Researcher: The surface this antibody Fv covers is a mostly helical face, with an adjoining loop, on a response regulator transcription factor from an Anaerolineae bacterium.

The target sequence is: MSRARRWSEEVEKLWLNLTERERTAAKALANGLENKAIATAMVVNLRTTETHVSKILDKLCVDSRLQAALWVRDHLPESWWR

The starting design is: VH: QVQLVQSGAEVKKPGSSVKVSCKASGGSISLLLISWVRQAPGQGLEWMGWIKQILGKTNYAQKFQGRVIITADESSNTAYMELNSLKSEDTAVYYCAKPMAPHYHGGDDDDDDNKDIWGQGTMVTVSS VL: DIVLTQTPLSLPVSLGDQASISCRSSQSLLSSDGNTYLHWYLQKPGQSPKLLIYKVSNRYSGVPDRFSGSGSGTDFTLKISRVEAEDLGVYFCSQTDSSRRWTFGAGTKLELK

Predicted structure:
């Protein structure tokens, strides 16, 4: 079973439950960007970025941006976030 | 908006089991953290456990470990709490709830995940 | 397990009074992320509990500003500046930990003298 390609349907459903903006922010987290850099890349203010990060933490049931970044790296194909 | 509607009242004999249902609308049950809380007549609130099916995770209060089974069924959009080996002290109103998302910071976002949502409660009476 | 101890268990008031309810935790509720996940609920007769205050001092949507929360560590307080008839009921403090496990205080019944 290939980990990089063969995803549980539950992981995909959870990923698609994020909004498009939240998915963009989650990919940025997986690439190690801090909130200021995420805000710049997404052309939004810092408060909007903090909201996206908070929603990601809650939807993934994790408590830190590091845990969210690791979730993305561990569960999604590398081509989806790199 | 997410809503939670529970099954009707039940009367049970000691030693039997009860399975209370909690049907979600306005959102997928598998994506929600659904918590179960009970309240004996005239008493306080007692947390029993939670499920977040999409993560394959459950967590039970120590007091109910071994007696409670919390499940969810995506096809019926319904969560369930089953309590086994009932005793008279299990007489209570049983609630399902989707607690407010813990990392919510306030603001203009009207996301349902940031809302605190409770079912109407299900009275379970255990008597001989 | 974390134990939340509320005092008083019963609080008789007249309408217009200031009311104060205490919640003490058996251990610090300060999480490693710097947040304190201590909340207050009101349950009116025949109703499900309703969230009033989240994370110590933040009023939930639609909650009047006469409700305020404060505290840190192990000691927390809910205050009602001017009690109205709609405020009568049972108040619970609650906490959630890093595993999303929930605990509640025993409740404080706010009732007319």

How should I read the results?

Modeller: All structures and effects on binding are model predictions, with no experiment behind them. Numbering runs sequentially along each chain, not by an antibody scheme. Binder residues are marked heavy-chain or light-chain; unmarked ones are the target's.

Researcher: What does heavy-chain L55N, in CDR-H2, do?

Modeller: Predicted binding is weaker than at the start. The leucine packs against L14 and C61, whereas the asparagine design has no reliable pose. A polar amide probably suits this hydrophobic patch poorly.

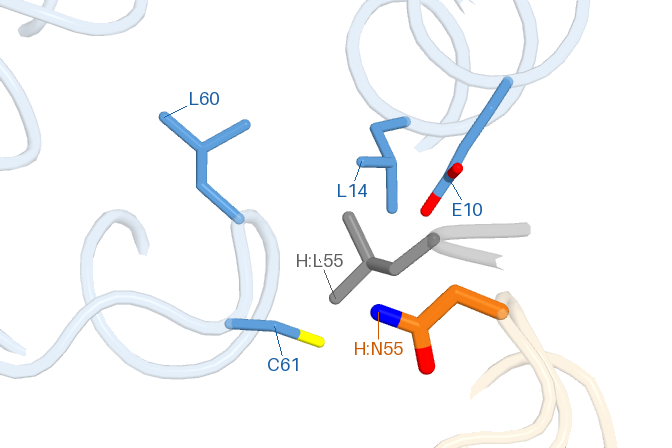
Heavy-chain L55N near L14 and C61, with the old side chain gray, the new one orange and target residues blue. The close-ups each come from a single predicted structure, whose polar contacts are dashed; the description keeps to bonds found in a majority of the models.

Researcher: And heavy-chain H103R, in CDR-H3?

Modeller: It is predicted to boost binding greatly, making this the current lead. Arginine keeps histidine's packing on S54, L57 and D58, though not D63. It adds a salt bridge to D58 and a hydrogen bond to the V62 backbone, so its charge and reach plausibly help.

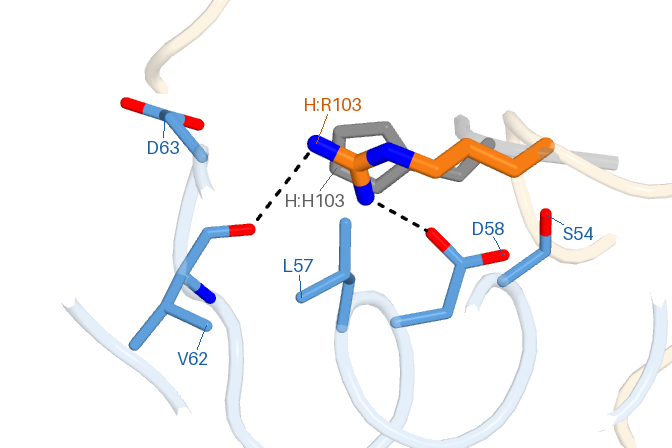
Heavy-chain H103R with S54, L57, D58, V62 and D63.

Researcher: What about heavy-chain P102K, next door?

Modeller: Predicted binding is improved, and the change is carried forward. Proline rests against D58, while lysine forms a salt bridge with D63, which seems to suit this acidic area. Heavy-chain K57 also gains a hydrogen bond to the L60 backbone, while heavy-chain D111 loses its salt bridge to K59.

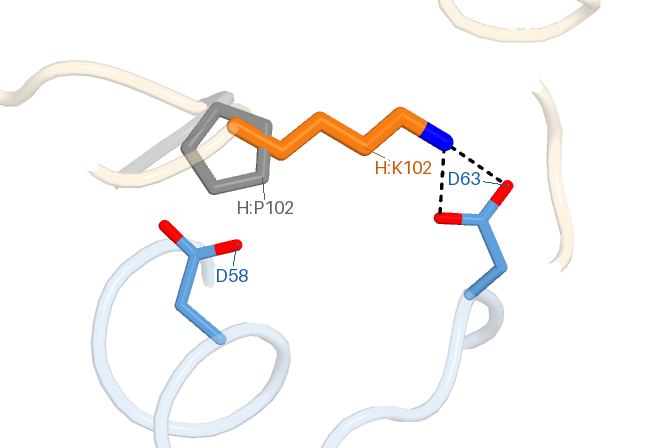
Heavy-chain P102K with D58 and D63.

Researcher: How does heavy-chain L55I compare?

Modeller: It scores far below the current lead. Isoleucine still touches L14 and C61 but misses L60, and heavy-chain K57 and light-chain R100 lose hydrogen bonds to the target backbone. Both residues are hydrophobic, so shape probably matters too.

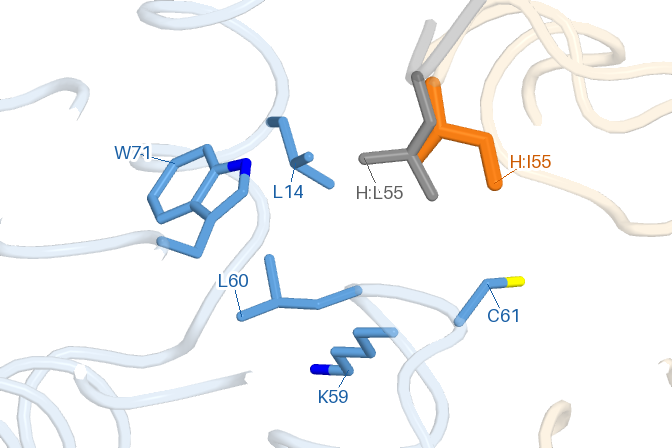
Heavy-chain L55I with L14, L60 and C61.

Researcher: What happens with light-chain S98P, in CDR-L3?

Modeller: Predicted binding is reduced. Serine and proline both only graze D63, so the contacts offer no explanation.

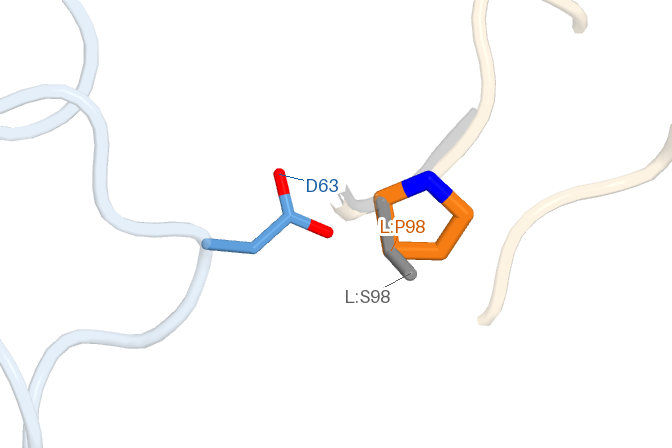
Light-chain S98P beside D63.

Researcher: And light-chain R100M, in the same loop?

Modeller: Predicted binding is much weaker. The arginine forms a salt bridge with D58, hydrogen-bonds to the L57 and V62 backbone and packs on C61. Methionine cannot supply those polar interactions, which may be why no dependable pose emerges.

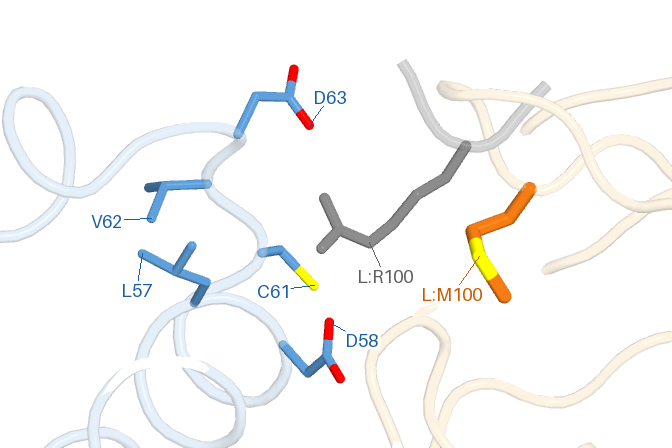
Light-chain R100M with L57, D58, C61 and V62.

Researcher: What does light-chain S98M give?

Modeller: A design that is far inferior by the score. Methionine packs against D63, which serine hardly reaches. Despite new salt bridges elsewhere, hydrogen bonds from heavy-chain K57 to L60 and light-chain R100 to L57 disappear, so the extra bulk may unsettle its neighbours.

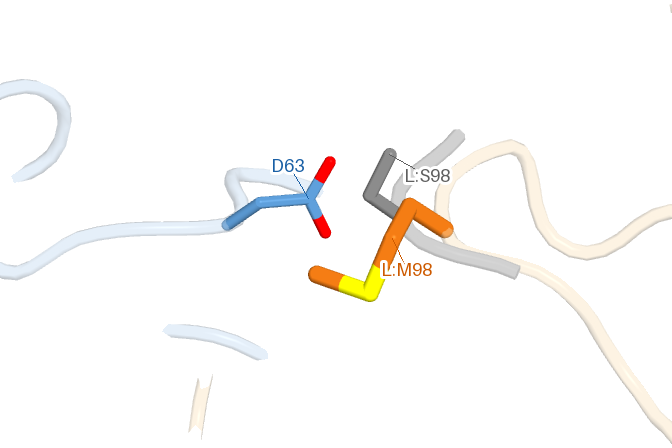
Light-chain S98M beside D63.

Researcher: Suppose heavy-chain S30L, heavy-chain L55S and light-chain R100D come together?

Modeller: They are predicted to diminish binding sharply. The pose becomes uncertain, and the residues replaced had supplied, respectively, a hydrogen bond to K13, packing on the L14 patch and a salt bridge to D58. Aspartate could repel D58, but no single change can be blamed.

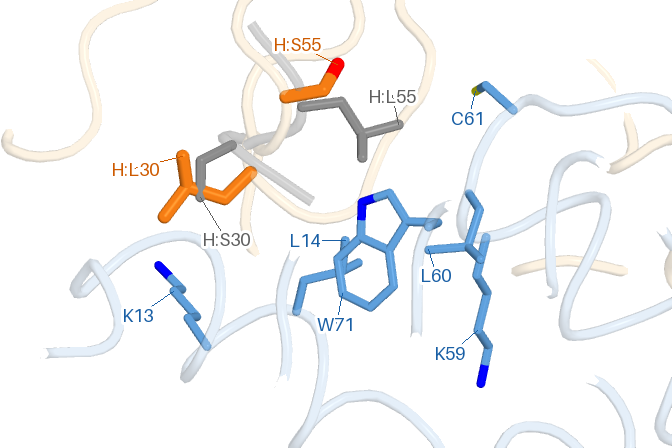
Heavy-chain L55S and S30L laid onto the earlier design's pose, with K13, L14, L60 and C61.

Researcher: How about light-chain R100K?

Modeller: Predicted binding is greatly reduced, again without a trustworthy pose. Lysine keeps the charge, so the site probably needs arginine's broad guanidinium group, which can engage D58 and the target backbone together.

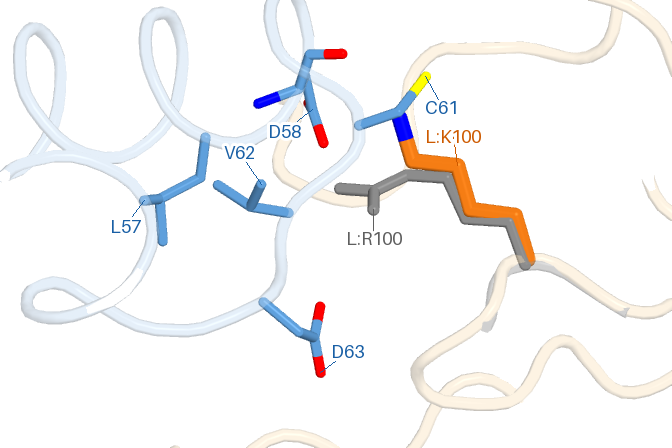
Light-chain R100K laid onto the earlier design's pose, with L57, D58, C61 and V62.

Researcher: And heavy-chain H105I, in CDR-H3?

Modeller: Predicted binding is essentially unchanged, so the current lead stays. Histidine only brushes S54, while isoleucine packs on R47 and T51 and hydrogen-bonds to R47 through its own backbone. These added contacts bring no evident gain.

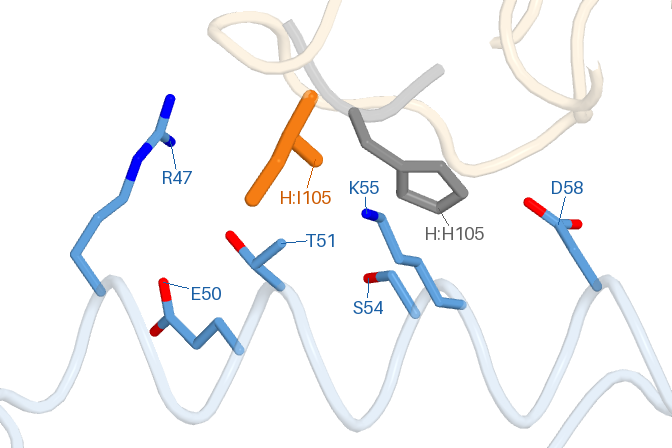
Heavy-chain H105I with R47, T51 and S54.

Researcher: What comes of combining heavy-chain S28D, A101P and R103H?

Modeller: Predicted binding is much stronger, and all of them enter the current lead. In CDR-H1, aspartate turns a hydrogen bond with K13 into a salt bridge. Proline packs on D58 as alanine did, and may stiffen CDR-H3. Histidine gives up the salt bridge that arginine makes with D63 in the preceding lead, but hydrogen-bonds to D63 and, through its backbone, gains a bond to S54. Heavy-chain K102 and H105 add backbone hydrogen bonds, and heavy-chain W50 now packs on C61. The credit belongs to the set.

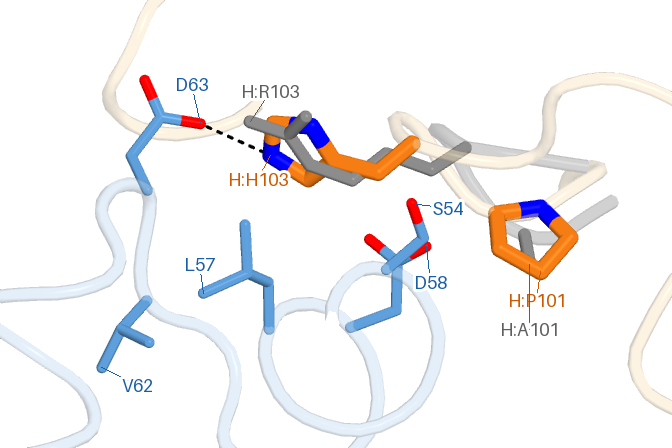
Heavy-chain R103H and A101P with S54, L57, D58 and D63.

Researcher: What about heavy-chain N114S, later in CDR-H3?

Modeller: It scores about level with the current lead and is not kept. Asparagine's hydrogen bond to K55 goes, as does the salt bridge from heavy-chain D113 to K55, suggesting that these contacts are dispensable.

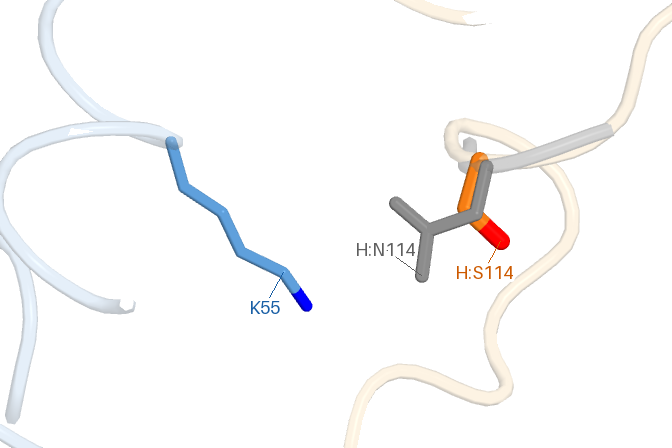
Heavy-chain N114S near K55.

Researcher: And heavy-chain Y104H and D113R with light-chain S98G?

Modeller: Predicted binding is far weaker. Heavy-chain 104 and light-chain 98 have little contact before or after. The new arginine replaces salt bridges to K55 and K59 with a like charge near K59, and heavy-chain H103 and H105 lose backbone hydrogen bonds. Repulsion is plausible, though this design does not isolate it.

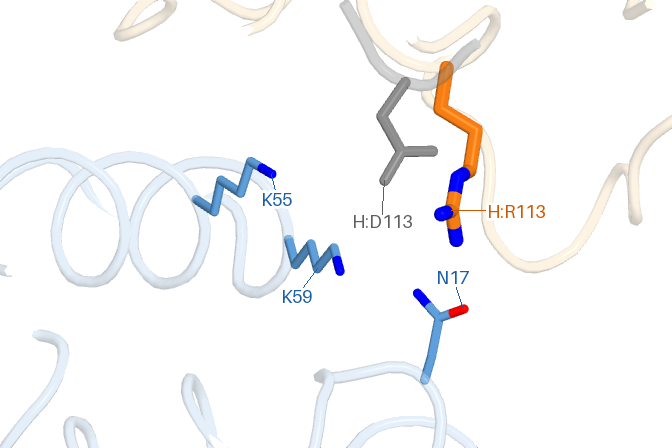
Heavy-chain D113R with K55 and K59.

Researcher: How does heavy-chain L55Y fare?

Modeller: It scores far below the current lead. Tyrosine retains packing on L14, L60 and C61 and adds hydrogen bonds to W71 and the L60 backbone. However, heavy-chain W50 loses C61, and heavy-chain K52 and light-chain R100 lose bonds to the target backbone. The larger ring may displace its surroundings.

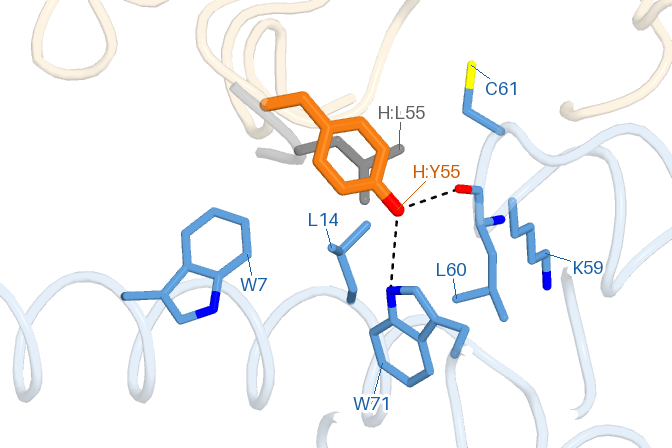
Heavy-chain L55Y with L14, L60, C61 and W71.

Researcher: What does heavy-chain N114D do?

Modeller: Predicted binding holds about steady, and the current lead stands. The hydrogen bond to K55 becomes a salt bridge, but heavy-chain D113 loses its own bridge to that lysine. The aspartates may simply trade roles.

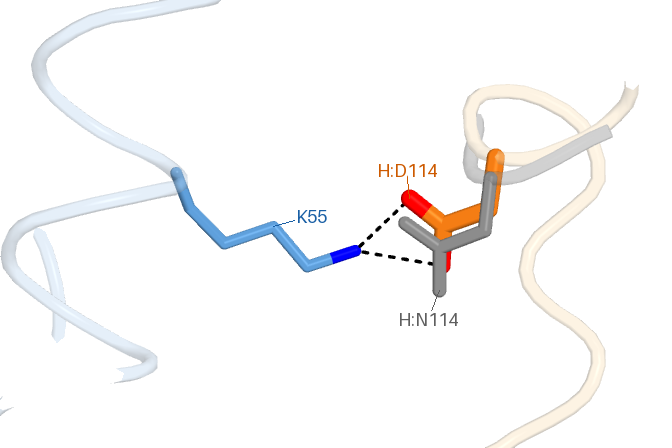
Heavy-chain N114D near K55.

Researcher: What about heavy-chain D28S and H103R with light-chain S98P?

Modeller: The combination is far inferior by the score. The serine has only a hydrogen bond to K13 in place of a salt bridge, and the proline packs on D63. Arginine bridges to D63 but lacks histidine's backbone bond to S54, while heavy-chain K102 and H105 also lose backbone bonds. Arginine's earlier benefit may depend on context, but the light-chain proline is unfavorable alone and could contribute.

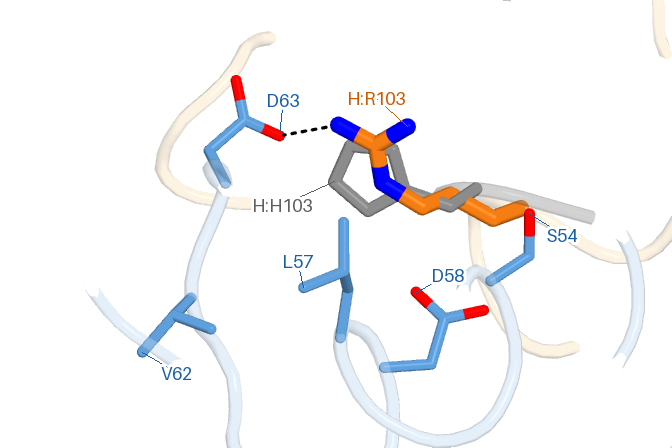
Heavy-chain H103R with S54, L57, D58 and D63.

Researcher: And heavy-chain W50V, P101Y and H105E together?

Modeller: Predicted binding is greatly reduced, with no convincing pose. In the current lead, the tryptophan packs on C61, the proline on D58, and the histidine on E50 and T51. Glutamate near E50 could be repelled, but the effects cannot be separated.

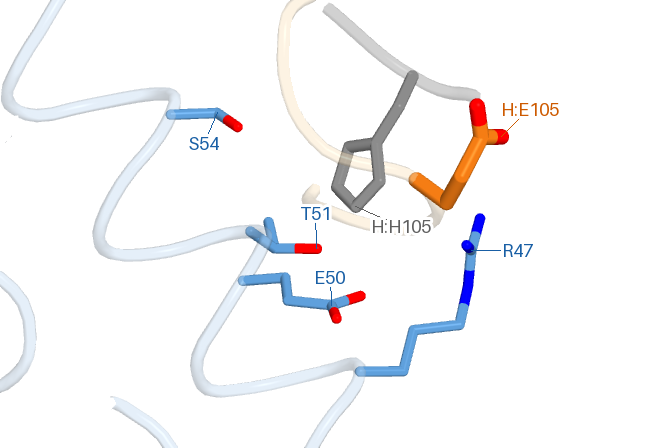
Heavy-chain H105E laid onto the earlier design's pose, with R47, E50 and T51.

Researcher: Which design is best overall?

Modeller: The one carrying heavy-chain S28D, A101P and P102K, with heavy-chain H103 restored. It scores far above the start, and its predicted interface is confident.

Its sequence is: VH: QVQLVQSGAEVKKPGSSVKVSCKASGGDISLLLISWVRQAPGQGLEWMGWIKQILGKTNYAQKFQGRVIITADESSNTAYMELNSLKSEDTAVYYCAKPMPKHYHGGDDDDDDNKDIWGQGTMVTVSS VL: DIVLTQTPLSLPVSLGDQASISCRSSQSLLSSDGNTYLHWYLQKPGQSPKLLIYKVSNRYSGVPDRFSGSGSGTDFTLKISRVEAEDLGVYFCSQTDSSRRWTFGAGTKLELK

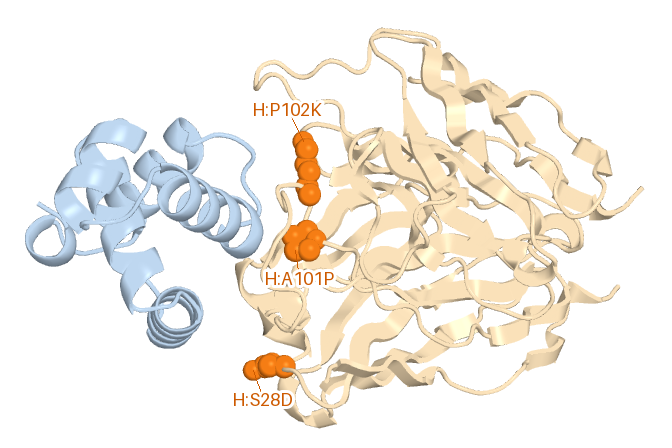
The final complex, with the target pale blue, the binder pale orange and side chains that differ from the start as orange spheres.

Researcher: So what does this target want from a binder?

Modeller: The predictions favor leucine at heavy-chain 55, against L14, L60 and C61, and arginine at light-chain 100, engaging D58 and the nearby backbone. Even close substitutes are predicted to weaken binding greatly.

Around D58 and D63, they favor lysine at heavy-chain 102 and a hydrogen-bonding side chain at heavy-chain 103: arginine in the starting context, or histidine alongside heavy-chain P101 and D28. Acidic residues at heavy-chain 28, 111 and 113 complement K13, K55 and K59, though none is tested alone. Heavy-chain 114 tolerates serine or aspartate, and heavy-chain 105 tolerates isoleucine in an earlier lead.

The predictions argue against proline or methionine at light-chain 98 and, less directly, against placing like charges together. Extra contacts are also worth little when they come at the cost of existing hydrogen bonds to the target backbone from L57 to V62.